Let's begin with a methionine. It sits on a mostly helical face of a DUF1330 domain-containing protein from Pseudomonas, a long, flexible, oily side chain among many small alanines. That protein is our target, and our binder is a nanobody.

Here is the target: MGCAYVVGHFSVKDERKWEAYRAQVPATIDAFGGMIVFRGEKVRDLAGGCSEEGVVVIKFPDIEALNNWNASAMYQALIPLRQEASVMTLTAYQE

And here is the starting nanobody: QVQLQESGGGLVQAGGSLRLSCAASGRTFNIFFMGWFRQAPGKEREFVAAIFLPNDFPYDADSVKGRFAISRDNAKNTVYLQMNSLKPEDTAVYYCAAIVISRGGSRPRGREYWGQGTQVTVSS

Modelled complex:
């Protein structure tokens, strides 16, 4: 089947905790064959609105890999840090 | 490829302390994470504490903040969970977990390994 993607929209609440979270996340996604394919800052809304300031897109080889990453002990352990560091929405998509 | 052995569980009165150990053996060279989860009867398994090995960063769940401390003995591939000020709600089976990157095949994959669990019972 096709690749799968996580799209995260976020705003940072605590910069130091955010950097700690960001430092750990690449190893977790790499362990499941994923990679960050885009990071960006919002410039403006063109239609509709997203209140969050930043975006990250993570590519996985398939939906199984994405699901395994999200359920993994290593990523699950980062969720409390993520919640202290940011307001974030993560949504999974499949090609 | 990786075996995890927990020890140190038991029965303790509220306010007491226990120290759990988890020793990793086998092919341990690519362990990224070692940590503890717990599961009480009728509840979902929940995160307790972990060390993220690439950065040697310890982290605890809010429910145990200030009471539990995780540490590591790198020479022995062992993590410890010091549990202080125990409460009856800490009663659970405590599981050690480790993540290893598998480098076989066409792309790397993470693999989770789990111990058999050690019972911690806190009486009031």
């Amino acid at each position: 089947m096709g690749c799968a993607y996580v799209v995260g929209h976020f705003s940072v609440k605590d910069e130091r905790k955010w950097e700690a979270y960001r430092a750990q996340v690449p190893a977790t996604i790499d362990a499941f064959g994923g990679m960050i394919v885009f990071r960006g800052e919002k410039v403006r809304d063109l239609a509709g609105g997203c209140s969050e300031e930043g975006v990250v897109v993570i590519k996985f080889p398939d939906i199984e890999a994405l699901n395994n990453w999200n359920a993994s002990a290593m990523y699950q352990a980062l969720i409390p840090l993520r919640q202290e560091a940011s307001v974030m929405t993560l949504t999974a998509y499949q090609e | 490829q990786v075996q995890l052995q927990e020890s140190g569980g038991g029965l303790v009165q509220a306010g007491g302390s226990l120290r759990l150990s988890c020793a990793a053996s086998g092919r341990t060279f690519n362990i990224f994470f070692m940590g503890w989860f717990r599961q009480a009867p009728g509840k979902e398994r929940e995160f307790v504490a972990a060390i993220f090995l690439p950065n040697d960063f310890p982290y605890d769940a809010d429910s145990v903040k200030g009471r539990f401390a995780i540490s590591r003995d790198n020479a022995k591939n062992t993590v410890y969970l010091q549990m202080n000020s125990l409460k009856p709600e800490d009663t659970a089976v405590y599981y050690c977990a480790a993540i290893v990157i598998s480098r076989g095949g066409s792309r790397p994959r993470g693999r989770e390994y789990w111990g058999q669990g050690t019972q911690v019972t806190v009486s009031s």

Every structure and every verdict on binding here comes from a prediction of the interface, with nothing measured. Residues are numbered sequentially along each chain, without an antibody numbering scheme, and our methionine is the target's Met74. A script chooses the substitutions and makes each variant from the best design so far. At the outset, the calculation cannot place the nanobody on the target with confidence.

## Variant 1: position 33

We start in the binder's CDR1 with Phe33→Tyr, which is disfavored by the calculation. Chemically, this just adds a hydroxyl to the ring. Neither version has a reliable pose, so contacts cannot tell us why it matters. We keep the starting design.

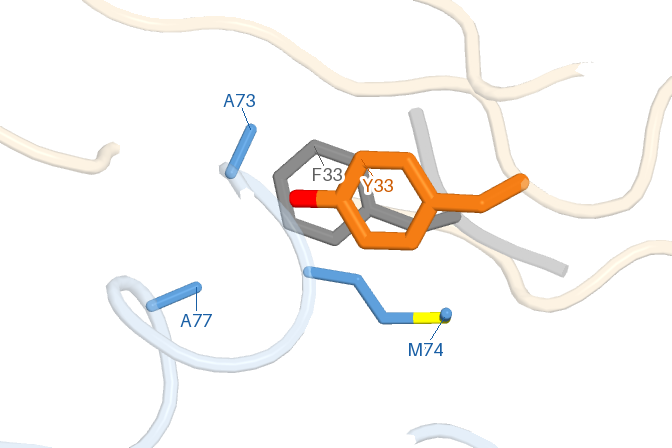
Phe33→Tyr with target Ala73, Met74 and Ala77, showing the old side chain in gray, the new one in orange and the target's residues in blue. Throughout, dashed lines are the polar contacts of just the one model drawn; a bond that most other predictions lack is treated as absent in the text.

## Variant 2: positions 50, 59, 108 and 112

Now take Ala50→Val and Tyr59→Leu in CDR2, together with Pro108→Ser and Glu112→Leu in CDR3. The combination comes out behind in the prediction. With the placement still uncertain and everything changed at once, we cannot blame any one substitution, and none is kept.

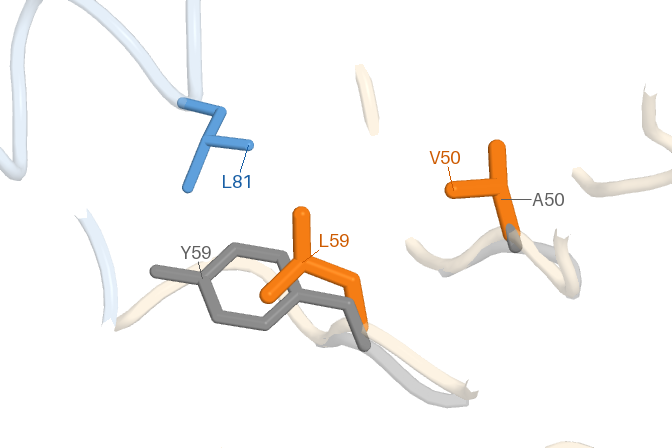
Tyr59→Leu and Ala50→Val with target Leu81, the old binder laid onto the new pose.

## Variant 3: position 108

Pro108→Gly, alone in CDR3, is favored by the calculation. We now have a credible pose, in which the backbone of Gly108 hydrogen-bonds to the backbone of the target's Gly33. Proline restricts a loop and has no amide hydrogen to donate, whereas glycine has that hydrogen and bends readily. Either difference could help CDR3 settle against the target. We carry Gly108 forward.

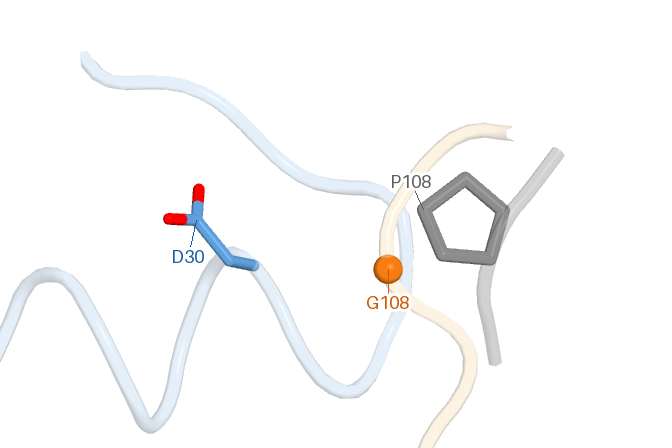
Pro108→Gly, shown with target Asp30.

## Variant 4: position 52

In CDR2, Phe52→Asn is computed to be unfavorable. The phenylalanine rests on the target's Met74, Ala77 and Leu78, a thoroughly nonpolar patch, and with asparagine the pose becomes uncertain. A small polar amide is probably a poor cover for that surface. Phe52 stays.

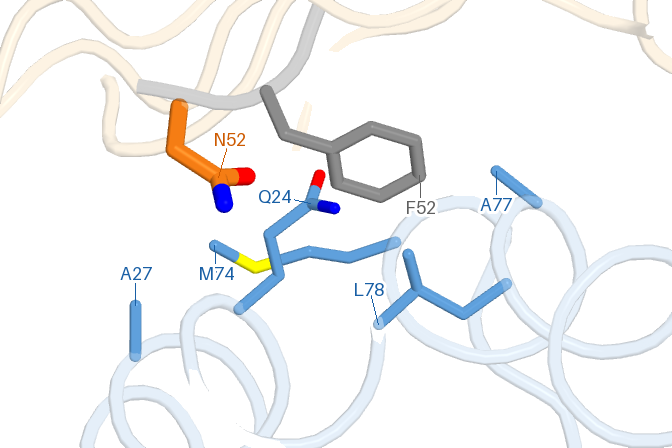
Phe52→Asn with target Gln24, Ala27, Met74, Ala77 and Leu78.

## Variant 5: position 33

Back in CDR1, Phe33→Ile comes out far behind in the prediction. In the best design so far, this ring lies against the target's Ala73, Met74 and Ala77; with isoleucine, no dependable pose remains. Notice that isoleucine is hydrophobic too. Since tyrosine also fared worse earlier, the position seems to suit a flat ring without a polar tip, and we keep phenylalanine.

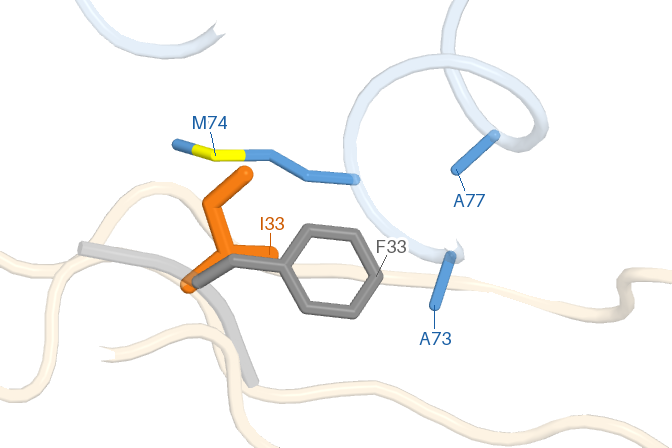
Phe33→Ile with target Ala73, Met74 and Ala77, the variant laid onto the earlier design's pose.

## Variant 6: position 53

What about Leu53→Ser in CDR2? The calculation disfavors it. Leucine only grazes the target's Ala27, yet with serine the nanobody can no longer be placed confidently. So faint a contact hardly explains the result. Leu53 remains.

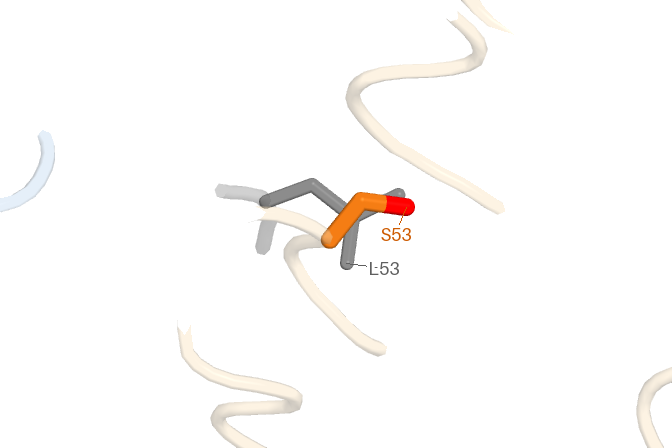
Leu53→Ser, with no target residue near enough to be drawn.

## Variant 7: position 55

Further along CDR2, Asn55→Gly comes out behind in the prediction. Asparagine brushes the target's Ala23 and Gln24, while glycine makes no lasting contact. Losing that light touch may matter, or glycine may loosen the loop. We hold on to Asn55.

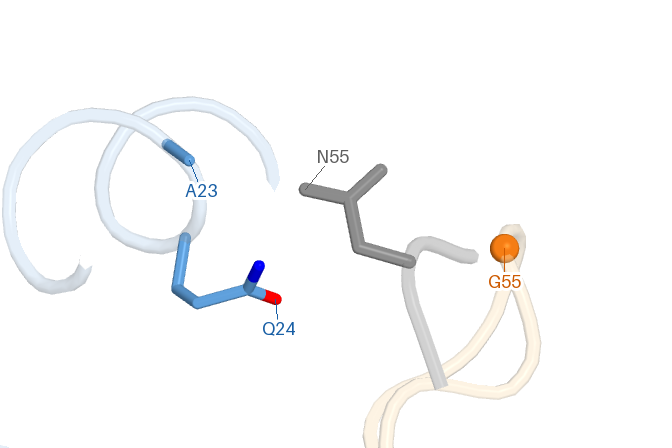
Asn55→Gly beside target Ala23 and Gln24.

## Variant 8: position 32

Next is Phe32→Tyr in CDR1, and it is computed to be favorable. Phenylalanine lay against the target's Met74. Tyrosine keeps that contact, extends its packing to the target's Ala27 and Ala31, and hydrogen-bonds to its Asp30. The binder's Pro54 also settles onto target Ala27.

Compare this with the same substitution at neighboring position 33. Here the added hydroxyl has a polar partner available while the ring stays on nonpolar surface, which plausibly explains the gain. Tyr32 joins the best design so far.

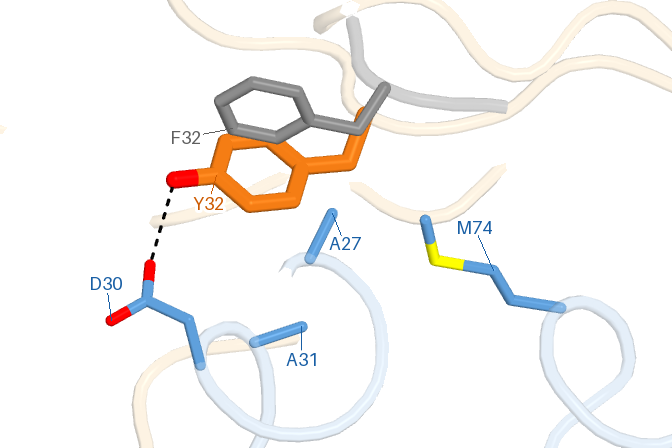
Phe32→Tyr with target Ala27, Asp30, Ala31 and Met74.

## Variant 9: positions 32, 57, 110 and 112

This variant spans all three loops, with Tyr32→Asp, Phe57→Leu, Gly110→Ser and Glu112→Thr. It is strongly disfavored by the calculation, and the pose is no longer trustworthy.

Consider what those residues were doing. Tyr32 made the contacts we just saw, and Phe57 lay on the target's Ala20 and Gln24. Gly110 shared a backbone hydrogen bond with target Ala31. Glu112 pressed against target Ser72 and Ala73, hydrogen-bonding to the latter's backbone. An aspartate near the target's Asp30 might be repelled, but we cannot separate that from the other changes. All are dropped.

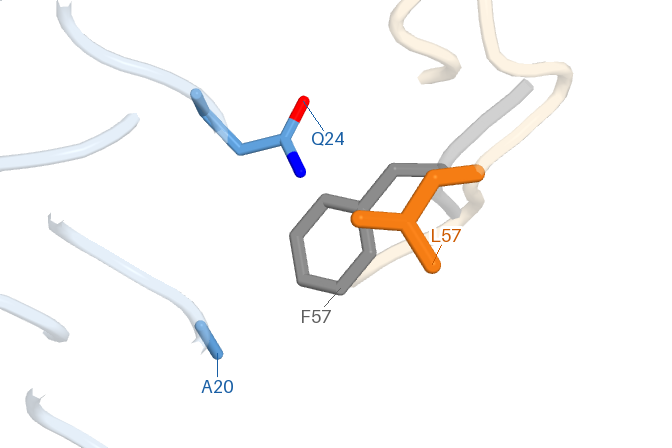
Phe57→Leu with target Ala20 and Gln24, the variant laid onto the earlier design's pose.

## Variant 10: position 57

On its own, Phe57→Thr in CDR2 is computed to be unfavorable. Where the ring covered the target's Ala20 and Gln24, threonine scarcely reaches Gln24. Its neighbors in the binder suffer too: Pro54 leaves target Ala27, and Asn55 loses the hydrogen bonds it now makes to target Gln24 and the Ala23 backbone. The large ring may steady this whole stretch, and we retain it.

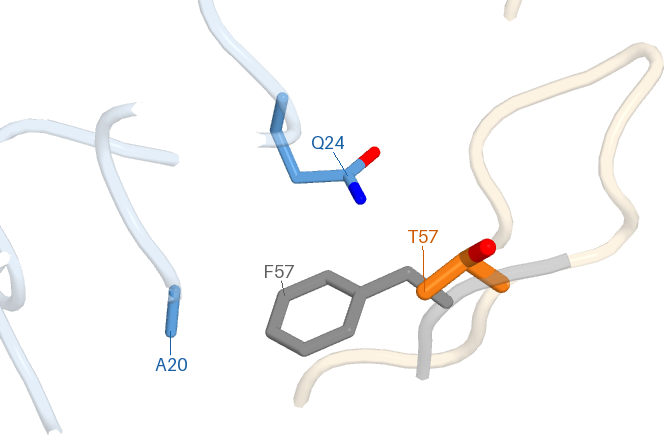
Phe57→Thr beside target Ala20 and Gln24.

## Variant 11: position 99

In CDR3, Ile99→Met comes out ahead in the prediction. Isoleucine touched only the target's Met74, whereas methionine also reaches its Ala31 and Phe32. A side chain that does not branch next to the backbone may fit this nonpolar spot more easily. The binder's Pro54 loses its packing on target Ala27, but on balance we gain, and Met99 goes forward.

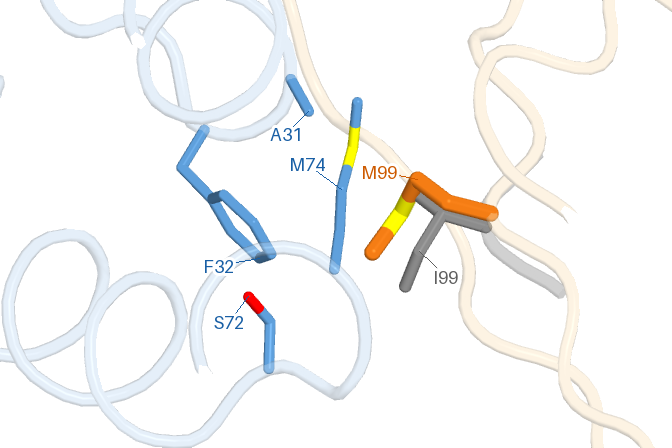
Ile99→Met with target Ala31, Phe32, Ser72 and Met74.

## Variant 12: position 110

Gly110→Ala adds a methyl group to CDR3, and the calculation disfavors it. The backbone hydrogen bond to target Ala31 survives, and alanine even adds packing against the target's Ala31 and Phe32. However, the binder's Met99 loses target Ala31, and its Glu112 loses target Ser72. The methyl appears to win its contacts at its neighbors' expense, so Gly110 stays.

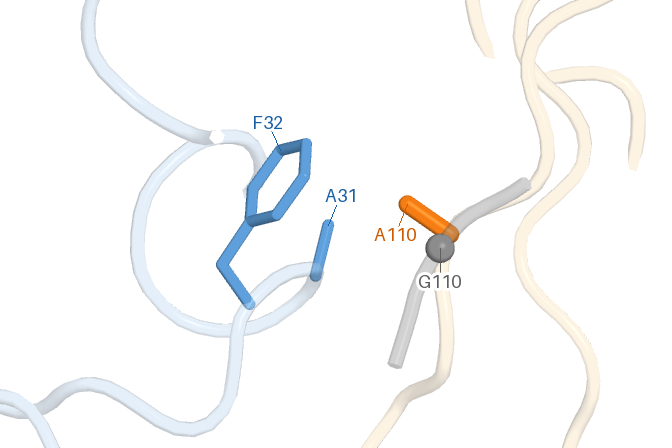
Gly110→Ala beside target Ala31 and Phe32.

## Variant 13: positions 99, 101, 107 and 112

Now CDR3 receives Met99→Leu, Ile101→Leu, Arg107→Asn and Glu112→Asp. Together they are favored by the calculation.

Leu99 holds the target's Phe32 and Met74 but gives up its Ala31. Leu101 now touches that alanine, where Ile101 had no consistent contact. Asn107 loses the arginine's glancing contact with target Gly33. Asp112 does what glutamate did with a shorter chain, packing against target Ser72 and Ala73 and hydrogen-bonding to the Ala73 backbone.

Elsewhere, the binder's framework Phe37 gains target Ala77, and Pro54 regains target Ala27. Phe57 loses the target's Ala20 and Leu81, and Tyr59 loses a hydrogen bond to that leucine's backbone. The interface seems to have resettled, and this comparison cannot credit any single change. We carry all four forward.

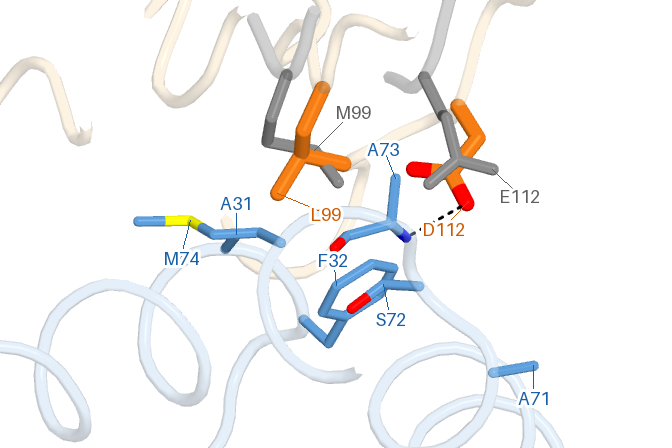
Met99→Leu and Glu112→Asp with target Ala31, Phe32, Ala71, Ser72, Ala73 and Met74.

## Variant 14: position 99

Leu99→Met reverses just one of those substitutions, and it comes out behind in the prediction. Methionine recovers target Ala31, and the binder's Tyr59 recovers its hydrogen bond to target Leu81. But the binder's Tyr32 loses its hydrogen bond to target Asp30, along with its packing on Ala31 and Met74.

Methionine did better than isoleucine earlier, yet in these surroundings leucine is preferred, perhaps because it fills the spot without disturbing Tyr32. We keep Leu99.

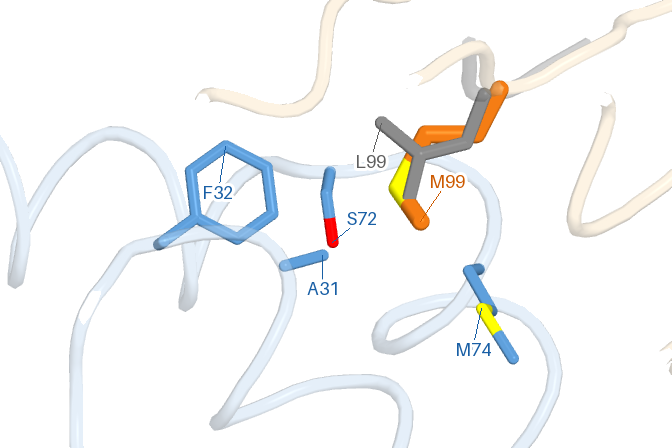
Leu99→Met with target Ala31, Phe32, Ser72 and Met74.

## Variant 15: position 53

Leu53→Ser returns in the updated design, where it is computed to be strongly unfavorable. Leucine now has no persistent contact with the target, and still serine leaves the pose unresolved. The contacts offer no explanation. One reasonable inference from both attempts is that leucine supports the shape of CDR2 itself. It stays in place.

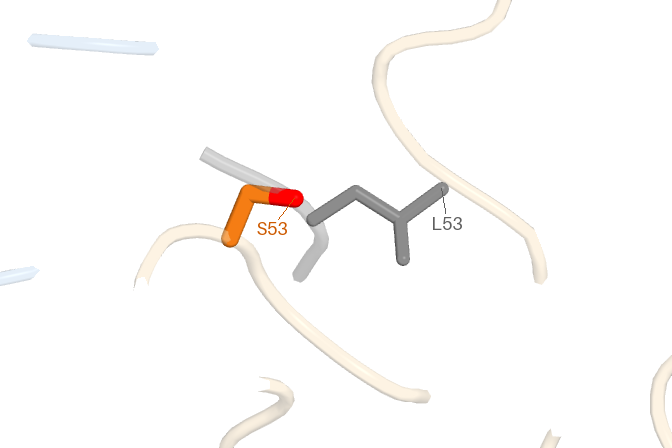
Leu53→Ser, with no target residue within drawing distance.

## Variant 16: position 54

Next door, Pro54→Ile falls far behind in the prediction. Both residues sit against the target's Ala27, so look at the rest of the binder. Tyr32 loses target Ala27 and its hydrogen bond to Asp30, and Phe52 loses target Ala77, although Tyr59 regains its bond to the target's Leu81 backbone. Proline's compact, rigid ring may keep the nearby aromatics aligned. We retain Pro54.

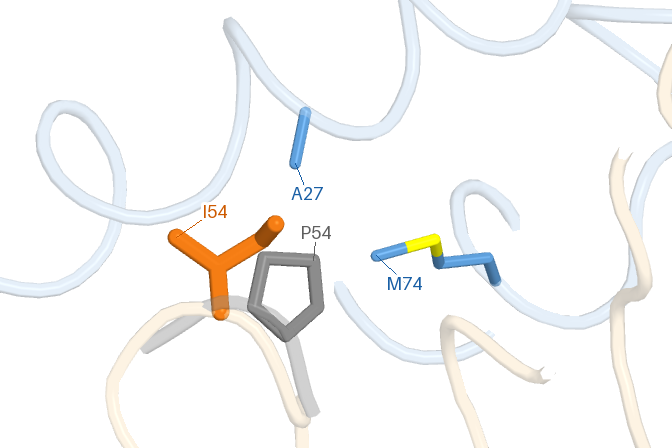
Pro54→Ile with target Ala27 and Met74.

## Variant 17: position 109

Arg109→Phe in CDR3 comes out about level in the prediction. Either residue merely skims the target's Ala31, which may be why exchanging a positive charge for an aromatic ring matters so little. With no advantage to the change, Arg109 remains.

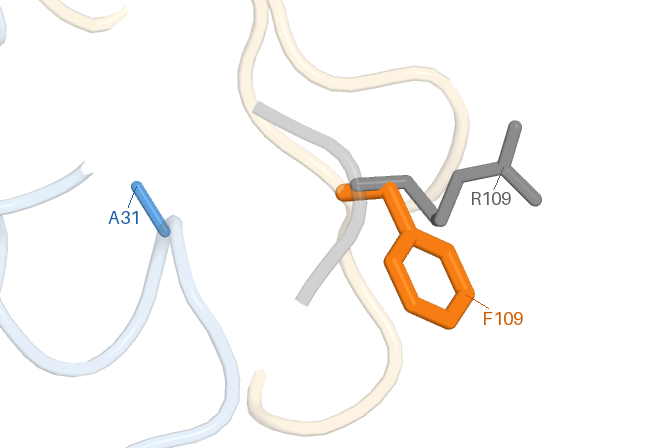
Arg109→Phe beside target Ala31.

## What this target asks of a binder

The best design overall is variant 13, which comes out far ahead of the start in the prediction and has a confidently modelled interface. It carries Phe32→Tyr, Ile99→Leu, Ile101→Leu, Arg107→Asn, Pro108→Gly and Glu112→Asp.

Here is its sequence: QVQLQESGGGLVQAGGSLRLSCAASGRTFNIYFMGWFRQAPGKEREFVAAIFLPNDFPYDADSVKGRFAISRDNAKNTVYLQMNSLKPEDTAVYYCAALVLSRGGSNGRGRDYWGQGTQVTVSS

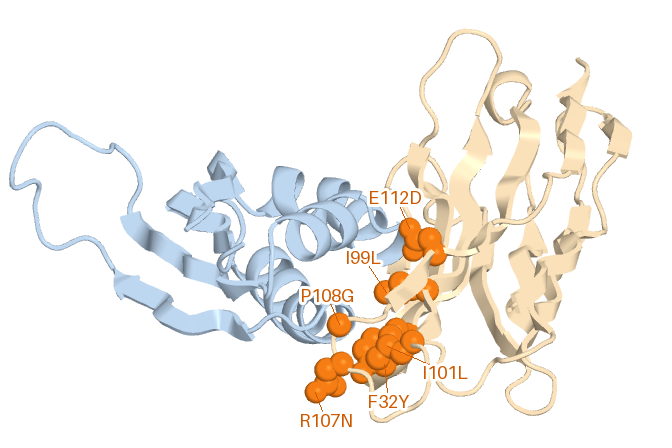
The whole final complex, with the target in pale blue, the binder in pale orange and the side chains that differ from the start as orange spheres.

So we return to the target's Met74. The predictions favor surrounding it with aromatic and aliphatic side chains from all three binder loops: phenylalanines at 33 and 52, leucine at 99, and a tyrosine at 32 that also hydrogen-bonds to target Asp30. Framework Phe37, Phe47 and Trp114 extend the cover over the target's Ala73 and Ala77, though none was varied.

Around that core, the calculation favors a large ring at binder position 57 and asparagine at 55, both against target Gln24. In CDR3, it prefers glycine to proline at 108, and glycine to alanine at 110, where the backbone meets target Ala31. Either acidic residue at binder position 112 can hydrogen-bond to the target's Ala73 backbone. One possible liability remains untested: framework Asp62 lies near the target's similarly charged Glu84.

The predictions argue against trading the contacting rings for smaller side chains, and against adding contacts that displace a neighbor's. They also favor leaving the binder's Leu53 and Pro54 alone, since residues that touch little of the target may still position the ones that carry the interface.